# Notebook: a nanobody against a META domain-containing protein

An arginine stands out at this site. It sits in a loop just ahead of a target helix whose exposed face is mostly small, greasy or uncharged. The target is a META domain-containing protein from Paracoccaceae, and the binder is a nanobody. Both chains are numbered sequentially from their first residue.

Target sequence: MTLRLAALAFALATLALPARADLAGEVPQVLRLQWSLAEVDGQPAGYPATFSLGDDGRISGQAPCNRYFGGVDGTLPDFRPTGLGATRMACDQLAQEQAYLTLLQGADRLTWSDCELHISGAGHFLVFRRPLD

Starting nanobody: QVQLVESGGGLVQAGGSLRLSCAASGSISSIAAMGWYRQAPGKERELVAAISLVLDMTYYADSVKGRFTISRDNAKNTVYLQMNSLKPEDTAVYYCAAVRISTGEYYWGQGTQVTVSS

Folding the sequences together gives this model.
Amino acid sequence: MTLRLAALAFALATLALPARADLAGEVPQVLRLQWSLAEVDGQPAGYPATFSLGDDGRISGQAPCNRYFGGVDGTLPDFRPTGLGATRMACDQLAQEQAYLTLLQGADRLTWSDCELHISGAGHFLVFRRPLD
Amino acid sequence: QVQLVESGGGLVQAGGSLRLSCAASGSISSIAAMGWYRQAPGKERELVAAISLVLDMTYYADSVKGRFTISRDNAKNTVYLQMNSLKPEDTAVYYCAAVRISTGEYYWGQGTQVTVSS
């Protein structure tokens, strides 16, 4: 038990669980980028969307019409979005926005590399890529 | 494959009401959302109303707020558009639309004409 090292005081969550406290203040820097939706189920995405994990462990991004946000359950790679909400702008792609949010709501796994972020669940698979400079 | 069939259009006097229906059939589990669009002659198609199933919210174009109501049957295969206080500028072909979950591609109904006379 390492609680006597007060500067490391969160050993209470056990050192075997830093990934289990996964999104509370320990979000990897690469996940904080604004990832752009590139593919759904192996095909080019038919609409724009972005995804990011904030430093508070919450998700956010731009759907086709609205910005969206929500919480996350799980320890990565286990990933279950919760409490999805969005701003209320009406635009022609609002139905495509619902398709995107439905895919995201059904997620149960997130993995990443330097170049791609993968979200999957409910029989669907999403690929996000970094914006090119 | 999904088919969408609209009904309920017609000719009505300004101030009147119509109720549009859209029955969905086929691979229903593959669609993410349903909504209503309209297109007047010489104009671009525009969103009228949509139901967000994942957010449990409804959306309306500003021009129809307070007059139109979108709803769906508890059986989940039919979406309705109740149109009240109709104006001549509501005259258009109204289309039911659904979006395929995997691709974001639209399925469209055949359209139903709504004509509002003054």

That arginine is the target's Arg88. In the starting design, the binder's Met57 and Tyr59 packed against it, and the backbone of Thr58 hydrogen-bonded to it. Binder loops CDR1 and CDR2 also lay along the target helix (Leu94 to Gln105), while CDR3 reached Ala95, Gln96, Leu103 and His124. All structures and outcomes here come from a prediction model, not from measurement, and real binding may differ.

## Ser52Thr with Thr58Val

This mutant changed two CDR2 residues of the starting design, the first incumbent. It ranked worse in the predictions, so the incumbent stayed. Ser52 had hydrogen-bonded to and packed on target Gln98, and the backbone of Thr58 had bonded to Arg88. Neither new side chain was placed confidently. Valine keeps the backbone that made the Arg88 bond, so the contacts alone do not explain the loss.

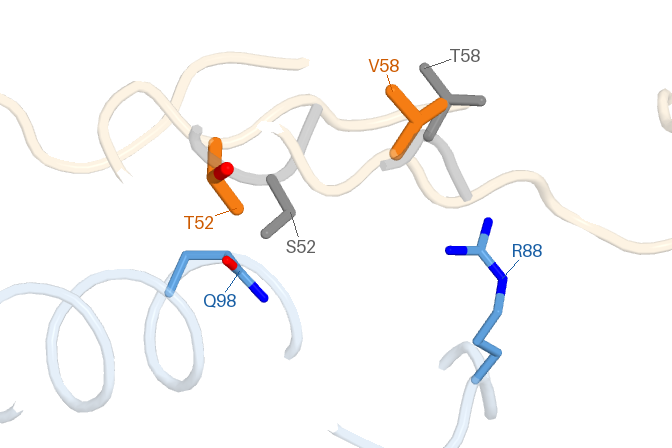
Close-up of Ser52Thr and Thr58Val near target Arg88 and Gln98, with the old side chains gray, the new ones orange and the target's residues blue. In every panel, a dashed line is a polar contact in that particular model; the text goes by what most predictions agree on, which may be fewer bonds.

## Ser52Pro with Gly104Leu

Here a CDR2 mutation was paired with one in CDR3. The pair was predicted to be beneficial and became the incumbent. Pro52 gave up the serine's hydrogen bond to Gln98 but still packed there. Gly104 had offered only a backbone bond to Gln96, whereas Leu104 packed on Gln96 and Tyr47, probably because it brought a greasy side chain where there had been none. The two effects could not be separated here.

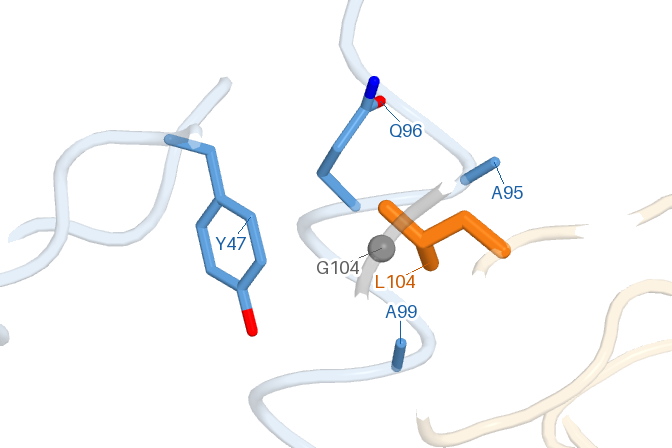
Close-up of Gly104Leu with target residues Tyr47, Ala95, Gln96 and Ala99.

## Leu55Lys

Leu55, in CDR2, was replaced by lysine. Predicted binding was far weaker, and the incumbent was kept. The leucine had packed on target Leu101 and Gln105; the lysine found no reliable position. A likely reason is that a charged side chain is a poor partner for Leu101.

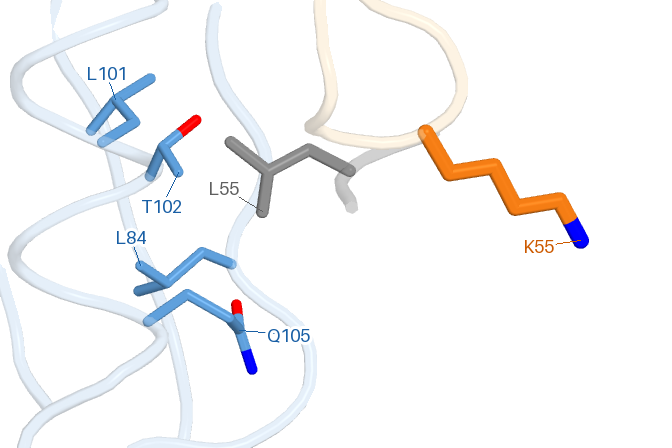
Close-up of Leu55Lys with target residues Leu84, Leu101, Thr102 and Gln105.

## Ala50Val with Ile101Leu

This mutant enlarged Ala50 in CDR2 and reshaped Ile101 in CDR3. It was expected to reduce affinity, and the incumbent held. Val50 packed on Leu94, which Ala50 had scarcely met. Leu101 kept the isoleucine's contacts with Thr102, Leu103 and His124 and added Ala99, though Ala32 lost its packing on Thr102. More contact did not bring a better rank, and the pair leaves open which mutation was at fault.

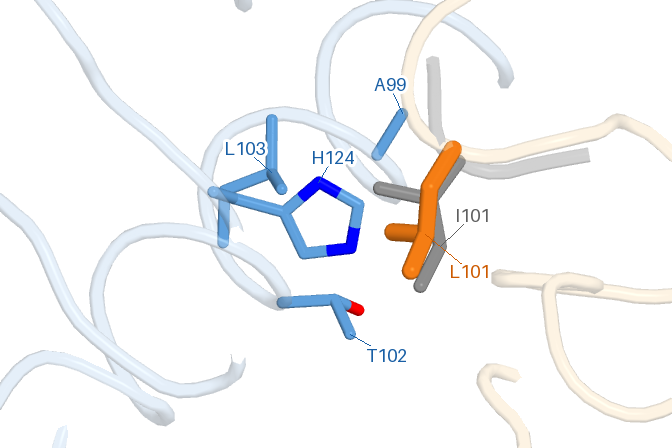
Close-up of Ile101Leu with target residues Ala99, Thr102, Leu103 and His124.

## Leu55Tyr

The Leu55 position was tested with an aromatic side chain. The mutation was predicted to be neutral, so the incumbent was not replaced. Tyr55 still packed on Leu101 and took up Thr102 in place of Gln105. Elsewhere, Ala32 gained a backbone hydrogen bond to Thr102, while Pro52 lost its packing on Gln98 and Asp56 its backbone bond to Arg88. These gains and losses may roughly have cancelled.

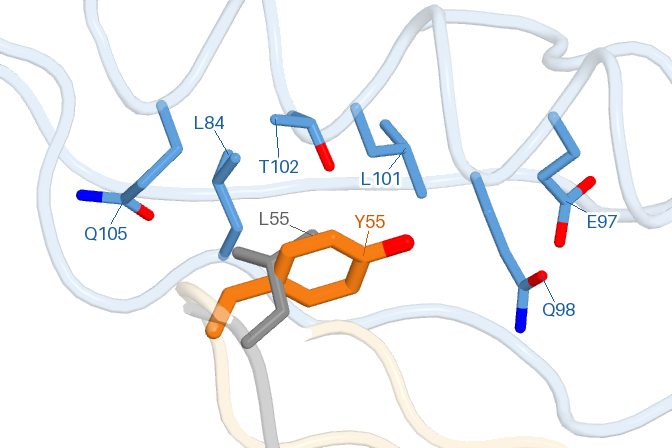
Close-up of Leu55Tyr with target residues Leu84, Glu97, Gln98, Leu101, Thr102 and Gln105.

## Pro52Ser

This mutation returned CDR2 position 52 to serine while Leu104 remained. It was expected to hurt badly, and the incumbent stood. Pro52 had packed on Gln98; Ser52 had no dependable placement. Proline's rigidity may help hold this part of the loop in shape. The test also isolated position 52: with Leu104 present, proline was strongly preferred to serine.

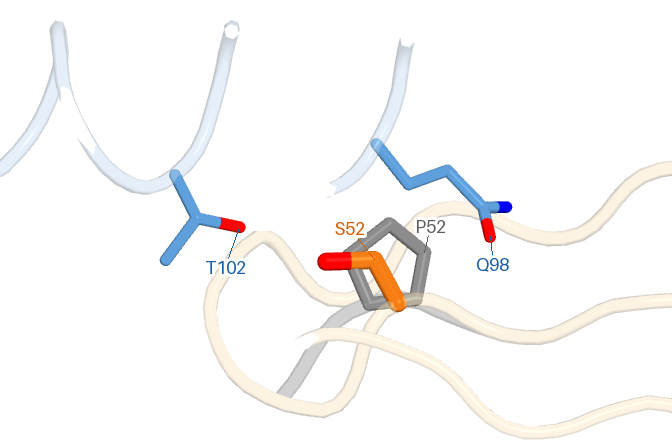
Close-up of Pro52Ser with target residues Gln98 and Thr102.

## Met57Tyr

Met57, in CDR2, became tyrosine. The mutant ranked far worse, leaving the incumbent in place. The methionine had packed among Leu84, Gly85, Ala86, Arg88 and Leu101, a broad set of neighbours for one side chain. Tyrosine could not be placed with confidence, perhaps because its bulky, stiff ring adapts less easily than methionine's flexible chain.

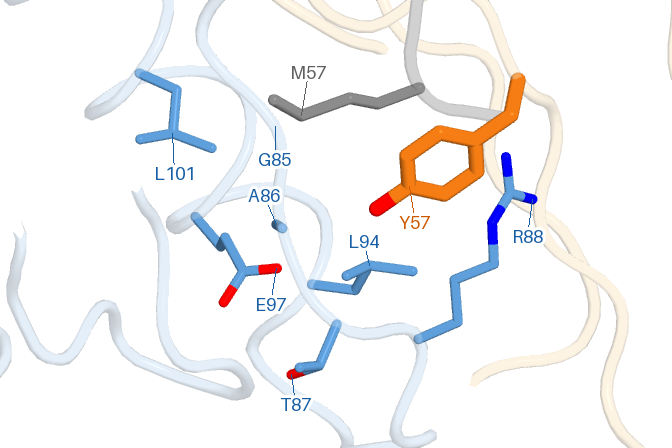
Close-up of Met57Tyr with target residues Gly85, Ala86, Thr87, Arg88, Leu94, Glu97 and Leu101.

## Ala50Ile with Asp56Lys

Both mutations lay in CDR2. Together they were predicted to be strongly deleterious, and the incumbent was retained. Ile50 gained packing on Leu94 and Ala95, but Lys56 had no steady contact where the backbone of Asp56 had bonded to Arg88. Met57 also lost its packing on Arg88. Placing a positive lysine near a positive arginine may have contributed, though the pair does not isolate either mutation.

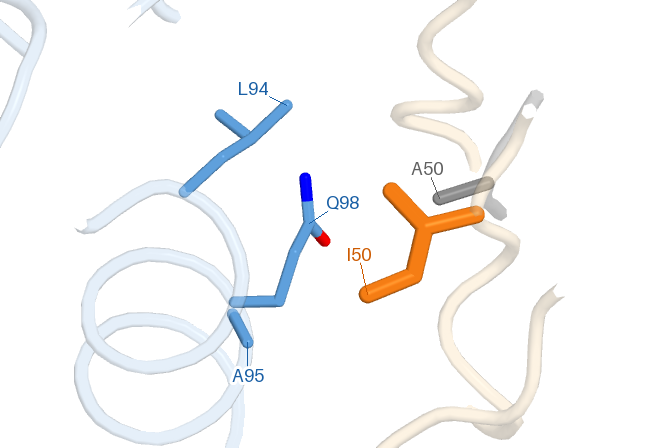
Close-up of Ala50Ile with target residues Leu94, Ala95 and Gln98.

## Ile101Pro

Ile101, in CDR3, was changed to proline. Affinity was expected to drop sharply, and the incumbent remained. Isoleucine had packed on Thr102, Leu103 and His124, but the proline had no trustworthy pose. Its ring restricts the backbone, which may not suit this stretch of the loop.

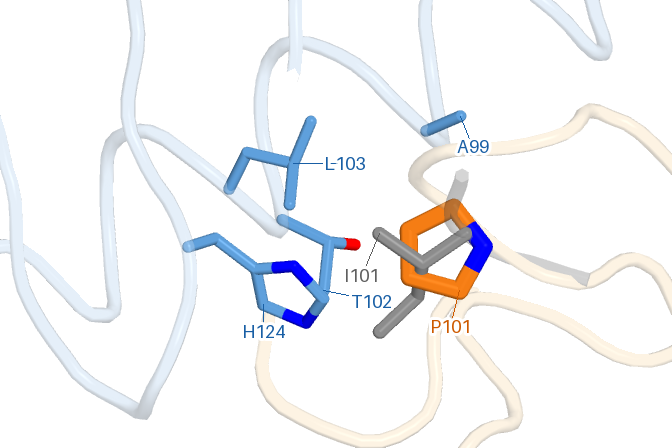
Close-up of Ile101Pro with target residues Ala99, Thr102, Leu103 and His124.

## Leu55Val

This mutation shortened Leu55 while keeping it greasy. Predicted binding was much weaker, and the incumbent was unchanged. The leucine's packing on Leu101 and Gln105 was not replaced by any confidently modelled valine contact. Valine is probably too short here, which suggests that being greasy is not enough at this position.

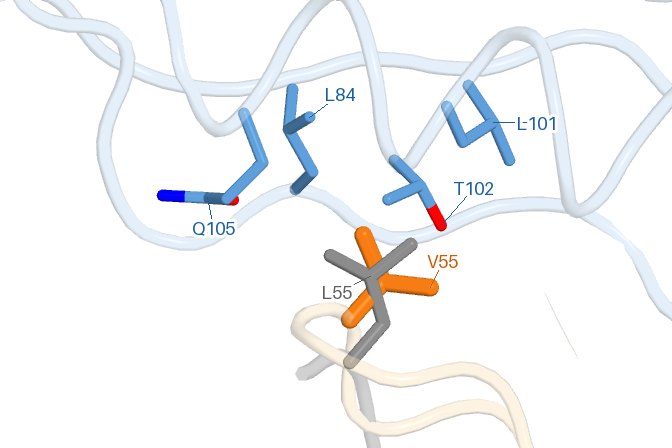
Close-up of Leu55Val with target residues Leu84, Leu101, Thr102 and Gln105.

## Ile101Val

In CDR3, isoleucine gave way to the slightly smaller valine. The mutation was expected to enhance affinity, and the mutant became the incumbent. Val101 kept Thr102 and Leu103 and gained Ala99, but lost His124; Ser102 also lost its hydrogen bond to His124. The smaller side chain may fit with less crowding, although the contacts do not clearly show why it ranked better.

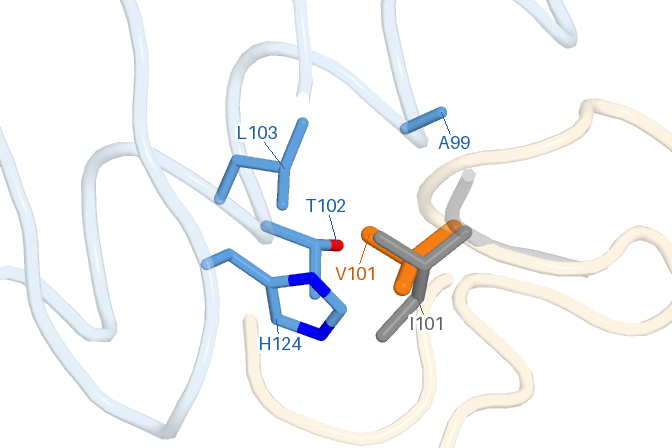
Close-up of Ile101Val with target residues Ala99, Thr102, Leu103 and His124.

## Tyr106Arg

Tyr106, near the end of CDR3, was replaced by arginine. This was predicted to help, and the mutant was carried forward as the incumbent. Yet Tyr106 had packed on Ala95, while Arg106 only grazed it, and Val101 lost its packing on Ala99. The listed contacts offer no explanation for the gain.

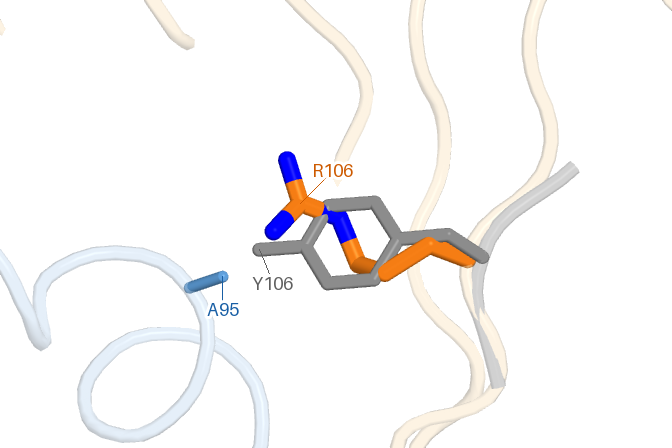
Close-up of Tyr106Arg with target residue Ala95.

## Ser102Glu

Ser102, in CDR3, was changed to glutamate. The mutant ranked far worse, and the incumbent stayed. Ser102 had hydrogen-bonded to target Asp41, whereas Glu102 had no confident placement. Two negative charges would be expected to repel each other here.

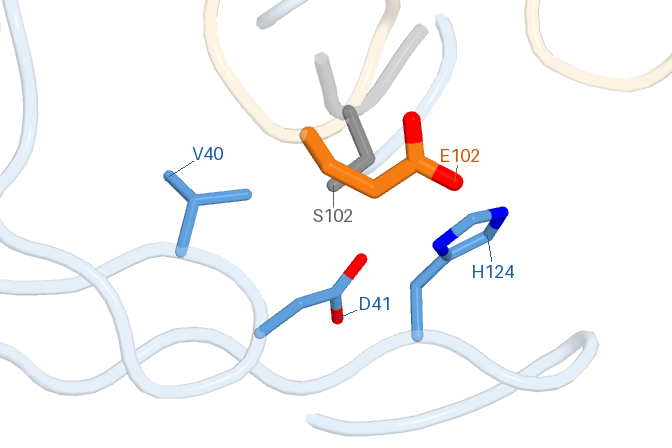
Close-up of Ser102Glu with target residues Val40, Asp41 and His124.

## Tyr59Leu with Arg106Trp

One mutation fell in CDR2 and the other in CDR3. The combination was expected to hurt severely, so the incumbent was kept. Tyr59 had packed on Arg88, Leu94 and Gln98 and hydrogen-bonded to Glu97; Leu59 retained only Leu94. Trp106 did pack on Ala95. Leucine has no polar group to replace tyrosine's bond to Glu97, a plausible part of the loss, but neither mutation was tested alone.

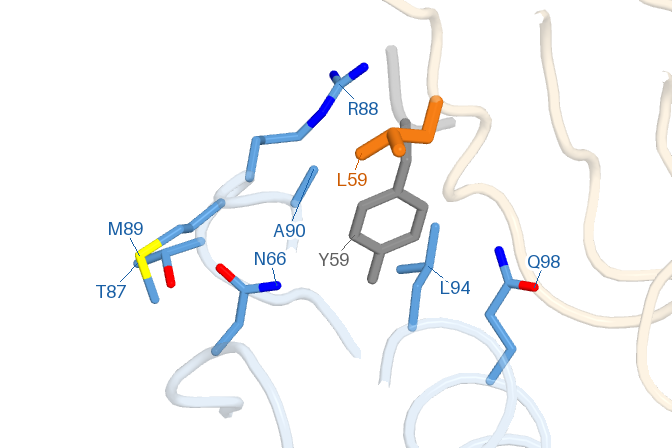
Close-up of Tyr59Leu with target residues Asn66, Thr87, Arg88, Met89, Ala90, Leu94 and Gln98.

## Ala33Met

Ala33, in CDR1, was enlarged to methionine. Predicted binding was far weaker, and the incumbent survived. Met33 kept the alanine's packing on Gln98 and added Ala95, while Leu55 lost its contact with Leu84. The larger side chain may have crowded its surroundings despite touching more of the target.

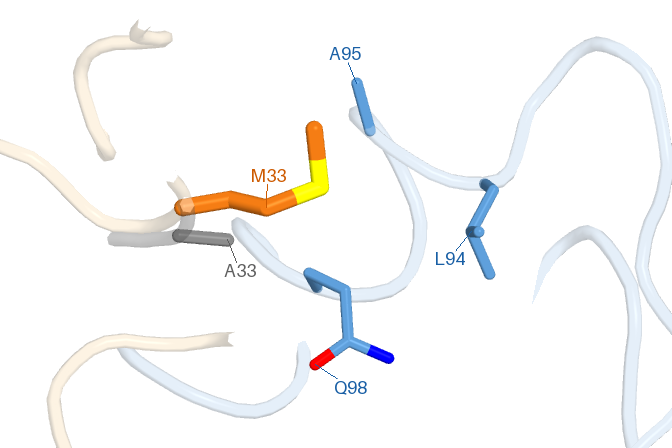
Close-up of Ala33Met with target residues Leu94, Ala95 and Gln98.

## The overall best design

The best design carried Ser52Pro, Gly104Leu, Ile101Val and Tyr106Arg. It was predicted to bind far better than the starting design, through a confidently modelled interface.

Final nanobody: QVQLVESGGGLVQAGGSLRLSCAASGSISSIAAMGWYRQAPGKERELVAAIPLVLDMTYYADSVKGRFTISRDNAKNTVYLQMNSLKPEDTAVYYCAAVRVSTLERYWGQGTQVTVSS

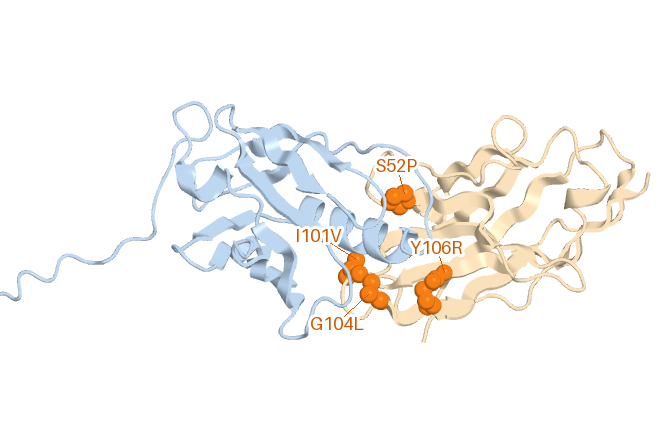
The whole final complex, with the target pale blue, the binder pale orange and the side chains that differ from the start shown as orange spheres.

## What this target wants from a binder

The predictions favor a CDR2 that packs closely on the helix and the Arg88 loop. Position 55 needs a greasy or aromatic side chain with reach: leucine and tyrosine ranked alike, while valine and lysine failed. Position 57 favors methionine over tyrosine, and position 52 favors proline over serine. Tyr59 appears valuable for its contacts with Arg88 and Glu97, though its replacement was tested only alongside another mutation.

In CDR3, position 101 favors valine over isoleucine and disfavors proline; leucine was tried only in a pair that ranked worse. Position 102 suits a small polar serine beside Asp41, not a negative charge. Leu104 packs well on Tyr47 and Gln96, but its own benefit was never isolated. Arginine at 106 ranked better than tyrosine for reasons the contacts leave open.

Close to the helix, the predictions favor keeping Ala33 small. Enlarging Ala50 appeared only in losing pairs, so caution there is reasonable but unproven. The same holds for placing lysine at 56, near Arg88. Across the site, added contact alone was a poor guide: fit, reach and compatible charge seemed to matter more.